The target is an anti-sigma regulatory factor from Paenibacillaceae.

Target sequence: MEMELFNISRLSDAIYARQRGREMAKEIGFGIVDQTRIAFTISELTNSTATMHEMSHLMIGRLESEKGEAGIELTLVGEDNCFLDLELKWIAVWSEEWDITVNRKRGTCFSLRKWIPLPYGMETTSMKMQHFALGEE

Starting nanobody, numbered sequentially along the chain: EVKLVESGGGLVQPGGSLRLSCAASGSTFILDLMGWYRQTPGKQRDLVADITIGGSKIYGDSVKGRFTISRDNTKNTVYLQMNSLKPEDTAVYYCYGARYRGGDYWGQGTQVTVSS

Folding the sequences together gives this model.
């Protein structure tokens, strides 16, 4: 998995991250609508934190499932509890579009994942142990 | 129902300029993202430029330095000033808009032709 790290301390950092995220989404194979929405999501994550006098880091990573699905992960990293109100807003806004997790073991990692779905009909008995297909659940 | 209406396309000689406009109607809210994409026959749509409600801008590599995107939030309108036009800028230009909560809107497109 390849990752790029972005230190976000001002709005110009957020602009650069948005541009890179769009490029990475295109390289991964996302369609134009998803490229735009990924870039827009990066902008909302980074602009919100850049204006709050908080230091934050954004990580953008390429994902690959065992089924061969390509995806992208956005992870915003900050100190404990620094995003609490924003997290509630972000979950409410993006939970239908993104797979969201929050990890608080070392500060806060707010992660969003999006996948390029396998073609319809790939729900056959392909054996992710019938418990799970990432894009279908 | 939000409707995006483009204007300002047309025929222009190489080196010339055009200004595209796109107004969002039928909405009581201002779009969080507005922008322009273009498509040539047989190819996918490519980003030309977009701008957030707060003024953050992105440009496609092939137009950077020649095109300028702007918006008037009071009119819910986005503009694309296109200078130093080249034959390879010939395309259908589509207005695009998005909301923070999701929802994407596309205009029907306006033809720009750069030809002697």
């Amino acid at each position: 998995m390849e990752m790029e790290l972005f230190n976000i301390s001002r709005l110009s950092d957020a602009i650069y991250a948005r541009q890179r995220g769009r490029e990475m989404a295109k390289e991964i194979g996302f369609g134009i609508v998803d490229q735009t929405r990924i870039a827009f999501t990066i902008s909302e994550l980074t602009n919100s934190t850049a204006t709050m006098h908080e230091m934050s880091h954004l990580m953008i990573g390429r994902l690959e499932s065992e089924k061969g699905e390509a995806g992208i992960e956005l992870t915003l990293v900050g100190e404990d509890n620094c995003f609490l109100d924003l997290e509630l807003k972000w979950i409410a806004v993006w939970s239908e579009e993104w797979d969201i997790t929050v990890n608080r073991k070392r500060g806060t990692c707010f992660s969003l994942r999006k996948w390029i779905p396998l073609p319809y009909g790939m729900e056959t008995t392909s054996m992710k142990m019938q418990h799970f297909a990432l894009g279908e659940e | 129902e939000v409707k995006l209406v483009e204007s300002g396309g047309g025929l222009v000689q190489p080196g010339g300029s055009l200004r595209l406009s796109c107004a969002a109607s039928g909405s009581t809210f201002i779009l969080d993202l507005m922008g322009w994409y273009r498509q040539t026959p047989g190819k996918q749509r490519d980003l030309v430029a977009d701008i957030t409600i707060g003024g953050s801008k992105i440009y496609g590599d092939s137009v950077k330095g020649r095109f300028t995107i702007s918006r008037d939030n009071t009119k819910n309108t986005v503009y694309l000033q296109m200078n130093s036009l080249k034959p390879e800028d010939t395309a259908v230009y589509y207005c695009y808009g998005a909301r923070y909560r999701g929802g994407d809107y596309w205009g029907q497109g306006t033809q720009v032709t750069v030809s002697s």

All structures and binding outcomes here were predicted by computer, and none was measured.

The first step made the substitution T52Q in the binder's CDR2, where threonine had only grazed the target's R18 and S43. Predicted binding was weaker, and the starting design remained the running best. The variant could not be placed reliably, so its contacts offered no explanation.

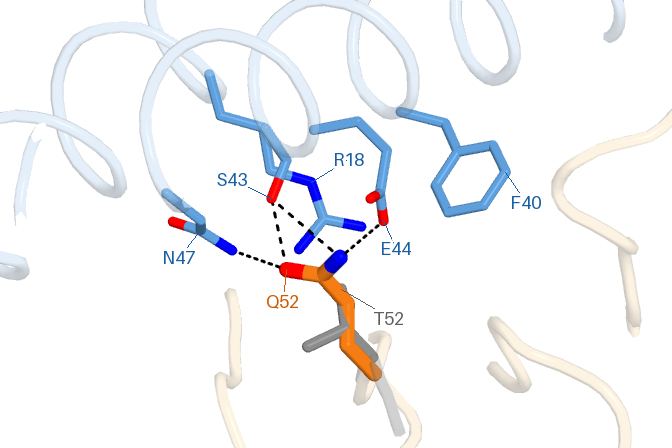
T52Q beside the target's R18, F40, S43, E44 and N47, with the old side chain gray, the new one orange and target residues blue. Throughout, dashed lines are the polar contacts of just the one model drawn; only those that persist from model to model count as bonds in the text.

The next step combined D32M and L33M in CDR1 with R99Q in CDR3. Both CDR1 residues had rested against the target's F40, while R99 had brushed its R37 and F40. Predicted affinity decreased sharply. No dependable complex emerged, and the loss could not be assigned to any one substitution.

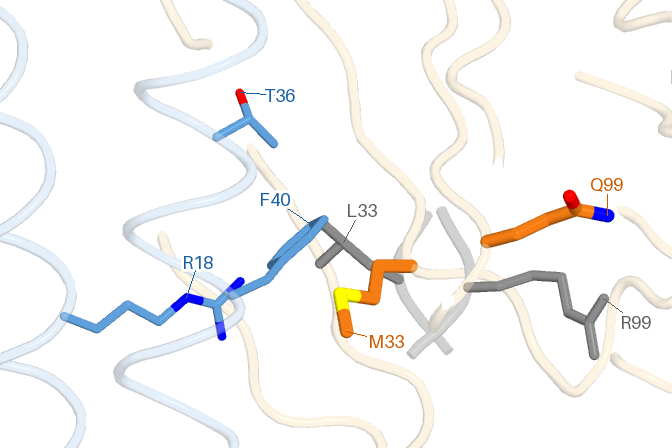
L33M and R99Q with the target's R18, T36 and F40.

D32G then removed the binder's aspartate side chain that lay against the target's F40. The design ranked about level with the running best and was not carried forward. Glycine kept only a faint contact with F40, suggesting that the aspartate had contributed little overall.

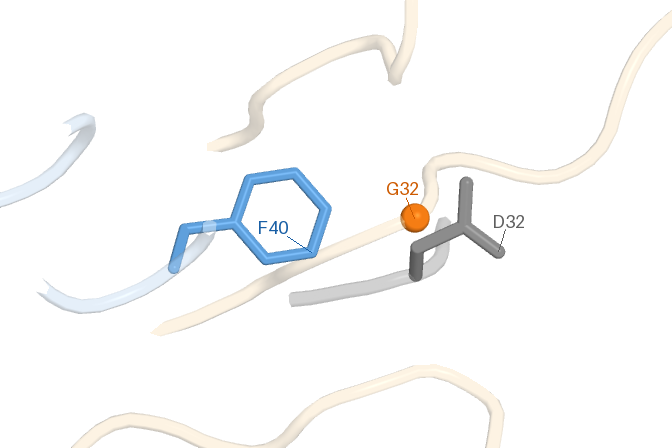
D32G next to the target's F40.

L33V, S56T and R99Y came together. The leucine had packed against the target's F40, the CDR2 serine had skimmed I15 and R18, and the arginine had lightly touched R37 and F40. The set was expected to reduce affinity greatly. The binding mode became uncertain. Shortening the leucine may have cost hydrophobic contact, but the other changes could also have been responsible.

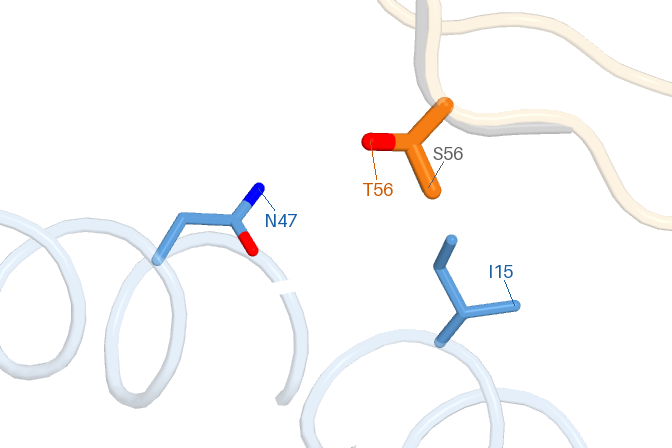
S56T, overlaid on the earlier pose, with the target's I15 and N47.

L33H changed only the binder's leucine that met the target's F40. Predicted binding was much weaker, with no trustworthy placement of the nanobody. This isolated position 33 as sensitive, probably because leucine's shape and nonpolar surface suited the phenyl ring better than a polar imidazole did.

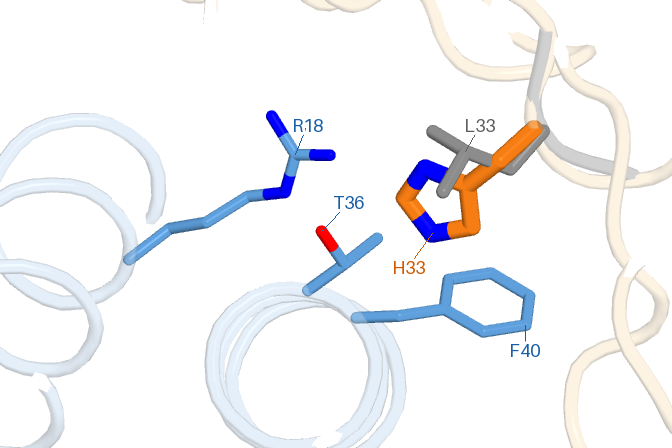
L33H, overlaid on the earlier pose, with the target's R18, T36 and F40.

The following step joined L33R to T52S and the CDR3 substitution G103T. Besides the leucine's contact with the target's F40, the old residues had made only glancing contacts, T52 with R18 and S43, and G103 with R37. The variant ranked far lower and lacked a well-defined pose. A charge in place of leucine was a plausible cause, though it was not tested alone.

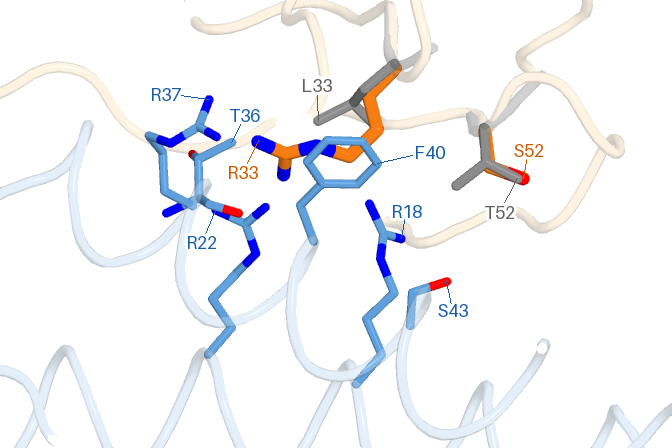
L33R and T52S, overlaid on the earlier pose, with the target's R18, R22, R37 and F40.

T52R, K57L and Y100R followed. The binder's T52 and K57 had both sat at the fringe of the target's R18, whereas Y100 in CDR3 had lain against F40, E44, V93 and W94. Predicted affinity decreased steeply, and the complex could not be modelled with confidence. An arginine at 52 might have been repelled by the target's R18, but the effects were inseparable.

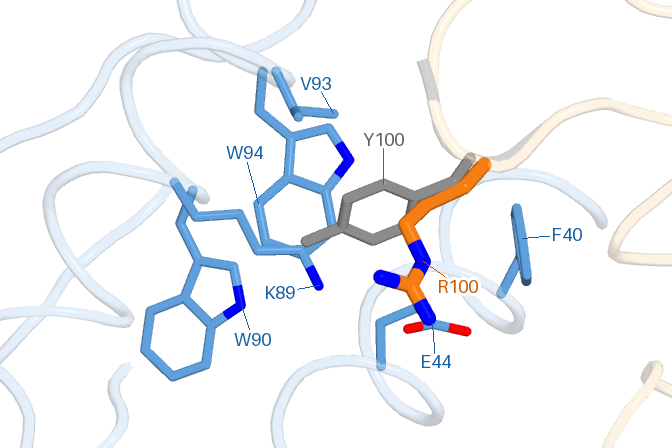
Y100R, overlaid on the earlier pose, with the target's F40, E44, V93 and W94.

I58S and D104I altered a CDR2 isoleucine that packed against the target's R18 and Q19 and a CDR3 aspartate that formed a salt bridge with its R37. The pair was expected to reduce affinity severely, so the starting design was still the running best. No reliable pose was found. Isoleucine could not supply the lost charge pairing, which may have been part of the reason.

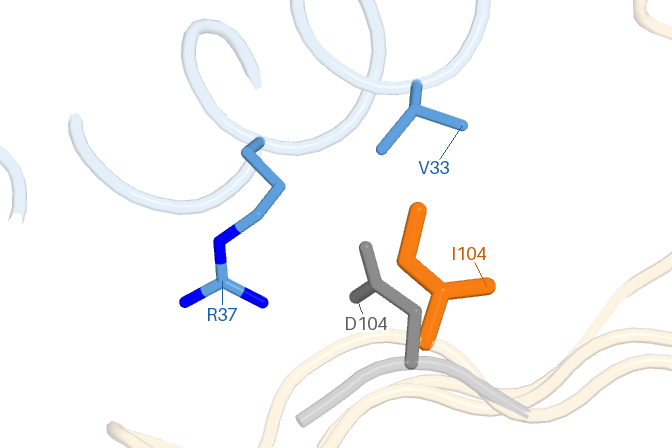
D104I, overlaid on the earlier pose, with the target's V33 and R37.

K57Y and I58D replaced the lysine at the edge of the target's R18 and the isoleucine against its R18 and Q19. Predicted binding was stronger, and this design became the running best. The binder's Y57 packed against the target's I15 and made a backbone hydrogen bond with R18, while D58 touched Q19 and formed a salt bridge with R22. The binder's S56 also gained a hydrogen bond to the target's S43. Covering a hydrophobic side chain and exchanging a positive charge for a negative one near arginines could both have helped.

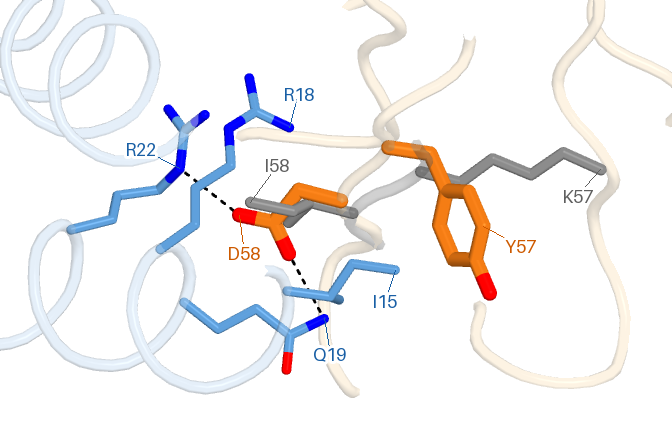
K57Y and I58D with the target's I15, R18, Q19 and R22.

Y100G removed the binder's ring that now packed against the target's F40, E44 and V93, at a position that also made a backbone hydrogen bond with R37. Predicted affinity increased, and the substitution was kept. Glycine retained the R37 bond, and the binder's Y57 gained a backbone hydrogen bond with the target's Q19. Shedding the ring may have let the nanobody settle more comfortably, although the contacts did not fully explain the gain.

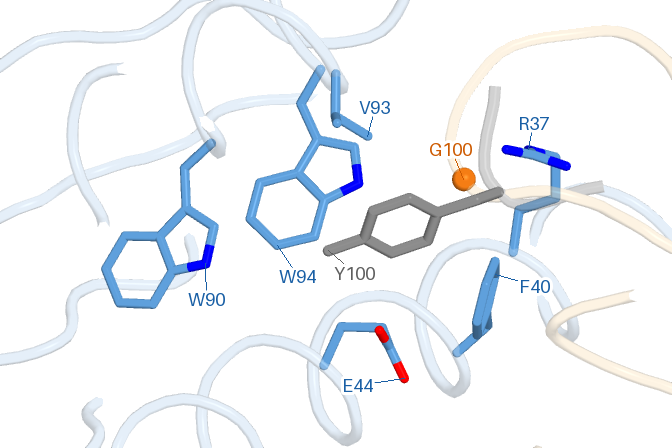
Y100G with the target's R37, F40, E44, V93 and W94.

Y57K and G100F were tried next. The tyrosine had covered the target's I15 and made backbone hydrogen bonds with R18 and Q19, and the glycine had made one with R37. This design ranked far below the running best. The binder's F100 packed against the target's F40, E44, W90, V93 and W94, and its W106 met the target's V33. However, K57 scarcely reached R18, and the binder's S56 lost its bond to S43. The added aromatic packing apparently could not offset the weakened CDR2 contacts, and may itself have been unfavorable.

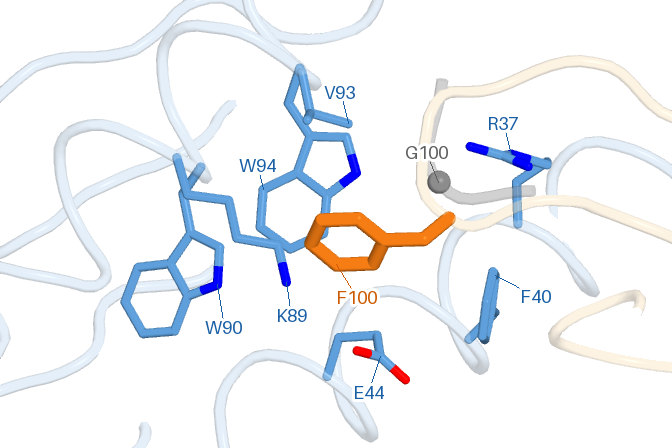
G100F with the target's R37, F40, E44, W90, V93 and W94.

S56T, this time alone, added a methyl group to the binder's serine that hydrogen-bonded to the target's S43. It was expected to enhance affinity and joined the running best. Threonine preserved the bond and also packed against I15 and S43, so the methyl probably filled spare room. Its earlier appearance, in a different background and alongside L33V and R99Y, had revealed little about its own effect.

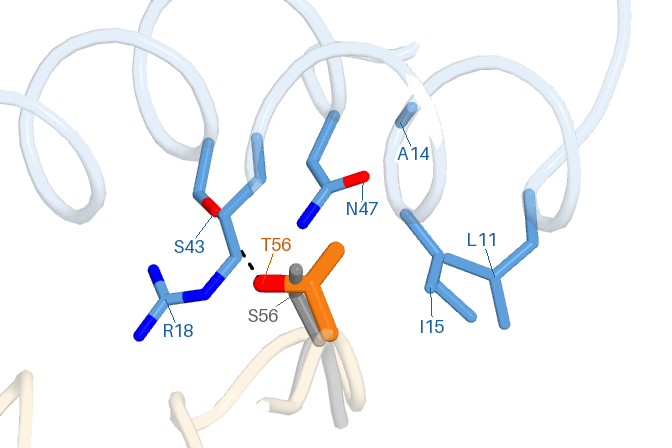
S56T with the target's A14, I15, R18 and S43.

R101Y replaced a CDR3 arginine lying against the target's V93. Predicted binding was weaker, and the arginine stayed. Tyrosine touched the same valine, so the contacts left the decline unexplained.

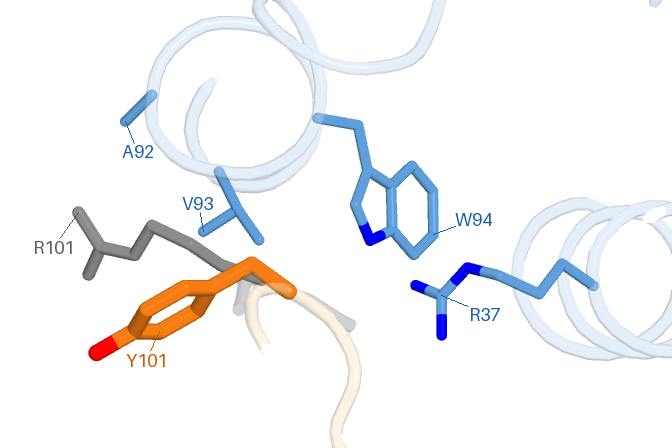
R101Y with the target's R37, A92, V93 and W94.

T52Q, G54R and A98Y changed binder residues that made only marginal contacts. T52 had lain near the target's R18, F40, S43 and N47, G54 near L11 and N47, and A98 near R37. The combination ranked higher and became the running best. Q52 hydrogen-bonded to the target's R18, S43 and E44 and packed against R18 and F40. R54 leaned on N47, and Y98 packed against R37 and F40 while hydrogen-bonding to E97. The binder's L33 gained contact with the target's T36, though its R99 and G100 lost backbone bonds with R37. Longer side chains seemed to bridge gaps, but none could be credited individually. Since T52Q alone had lowered the starting design's rank, any benefit from it probably depended on the surrounding substitutions.

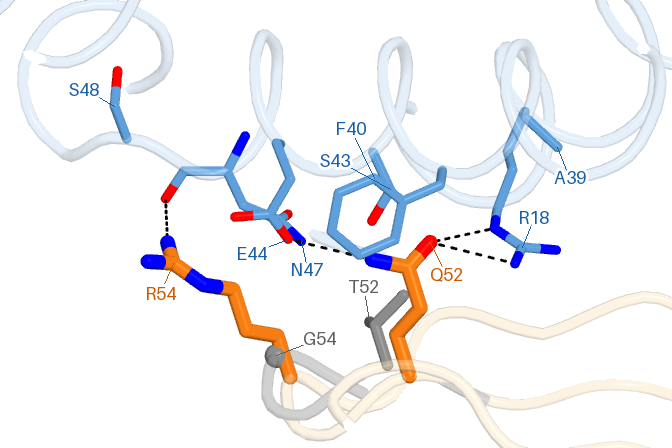
T52Q and G54R with the target's R18, F40, S43, E44 and N47.

D104S neutralized the binder's aspartate paired with the target's R37. Predicted affinity decreased greatly, and the substitution was dropped. Serine still hydrogen-bonded to R37, but the salt bridge was gone. The binder's T56 also lost its packing against the target's S43, and Y57 its bond with Q19, while D32 no longer sat close to the like-charged E44. Together with the earlier variant containing D104I, this suggested that position 104 needed a negative charge.

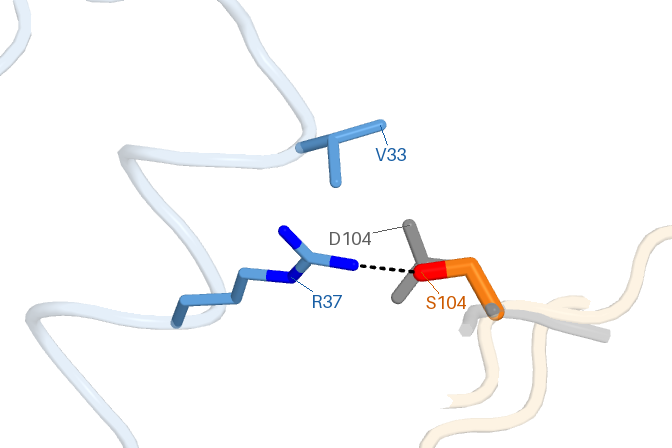
D104S with the target's V33 and R37.

The best design overall carried T52Q, G54R, S56T, K57Y, I58D, A98Y and Y100G. It ranked far higher than the start, and its interface was predicted with confidence.

Final sequence: EVKLVESGGGLVQPGGSLRLSCAASGSTFILDLMGWYRQTPGKQRDLVADIQIRGTYDYGDSVKGRFTISRDNTKNTVYLQMNSLKPEDTAVYYCYGYRGRGGDYWGQGTQVTVSS

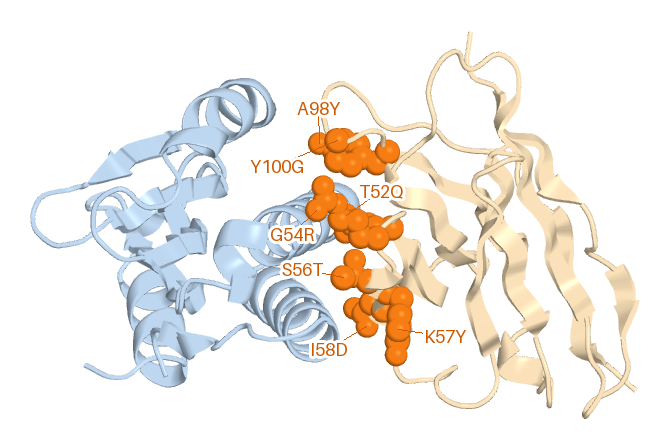
The whole final complex, with the target pale blue, the binder pale orange and side chains that differ from the start as orange spheres.

On this helical site, the predictions favored acidic partners for the target's arginines: the binder's D50 for R18 and R22, D58 for R22, and D104 for R37. They favored leucine at binder position 33 against the target's T36 and F40, and threonine at 56 and tyrosine at 57 over its I15, with the threonine hydroxyl bonding to S43. Q52, R54 and Y98 were favored as a group, combining packing with hydrogen bonds around the target's F40. In the framework, the binder's Y37 met the target's I32 and T36, and its L47 met R22, though neither was varied.

The predictions argued against replacing the binder's L33, neutralizing D104, putting tyrosine at 101, or restoring lysine at 57 together with an aromatic ring at 100. At position 100 they preferred glycine, even though larger residues touched more of the target.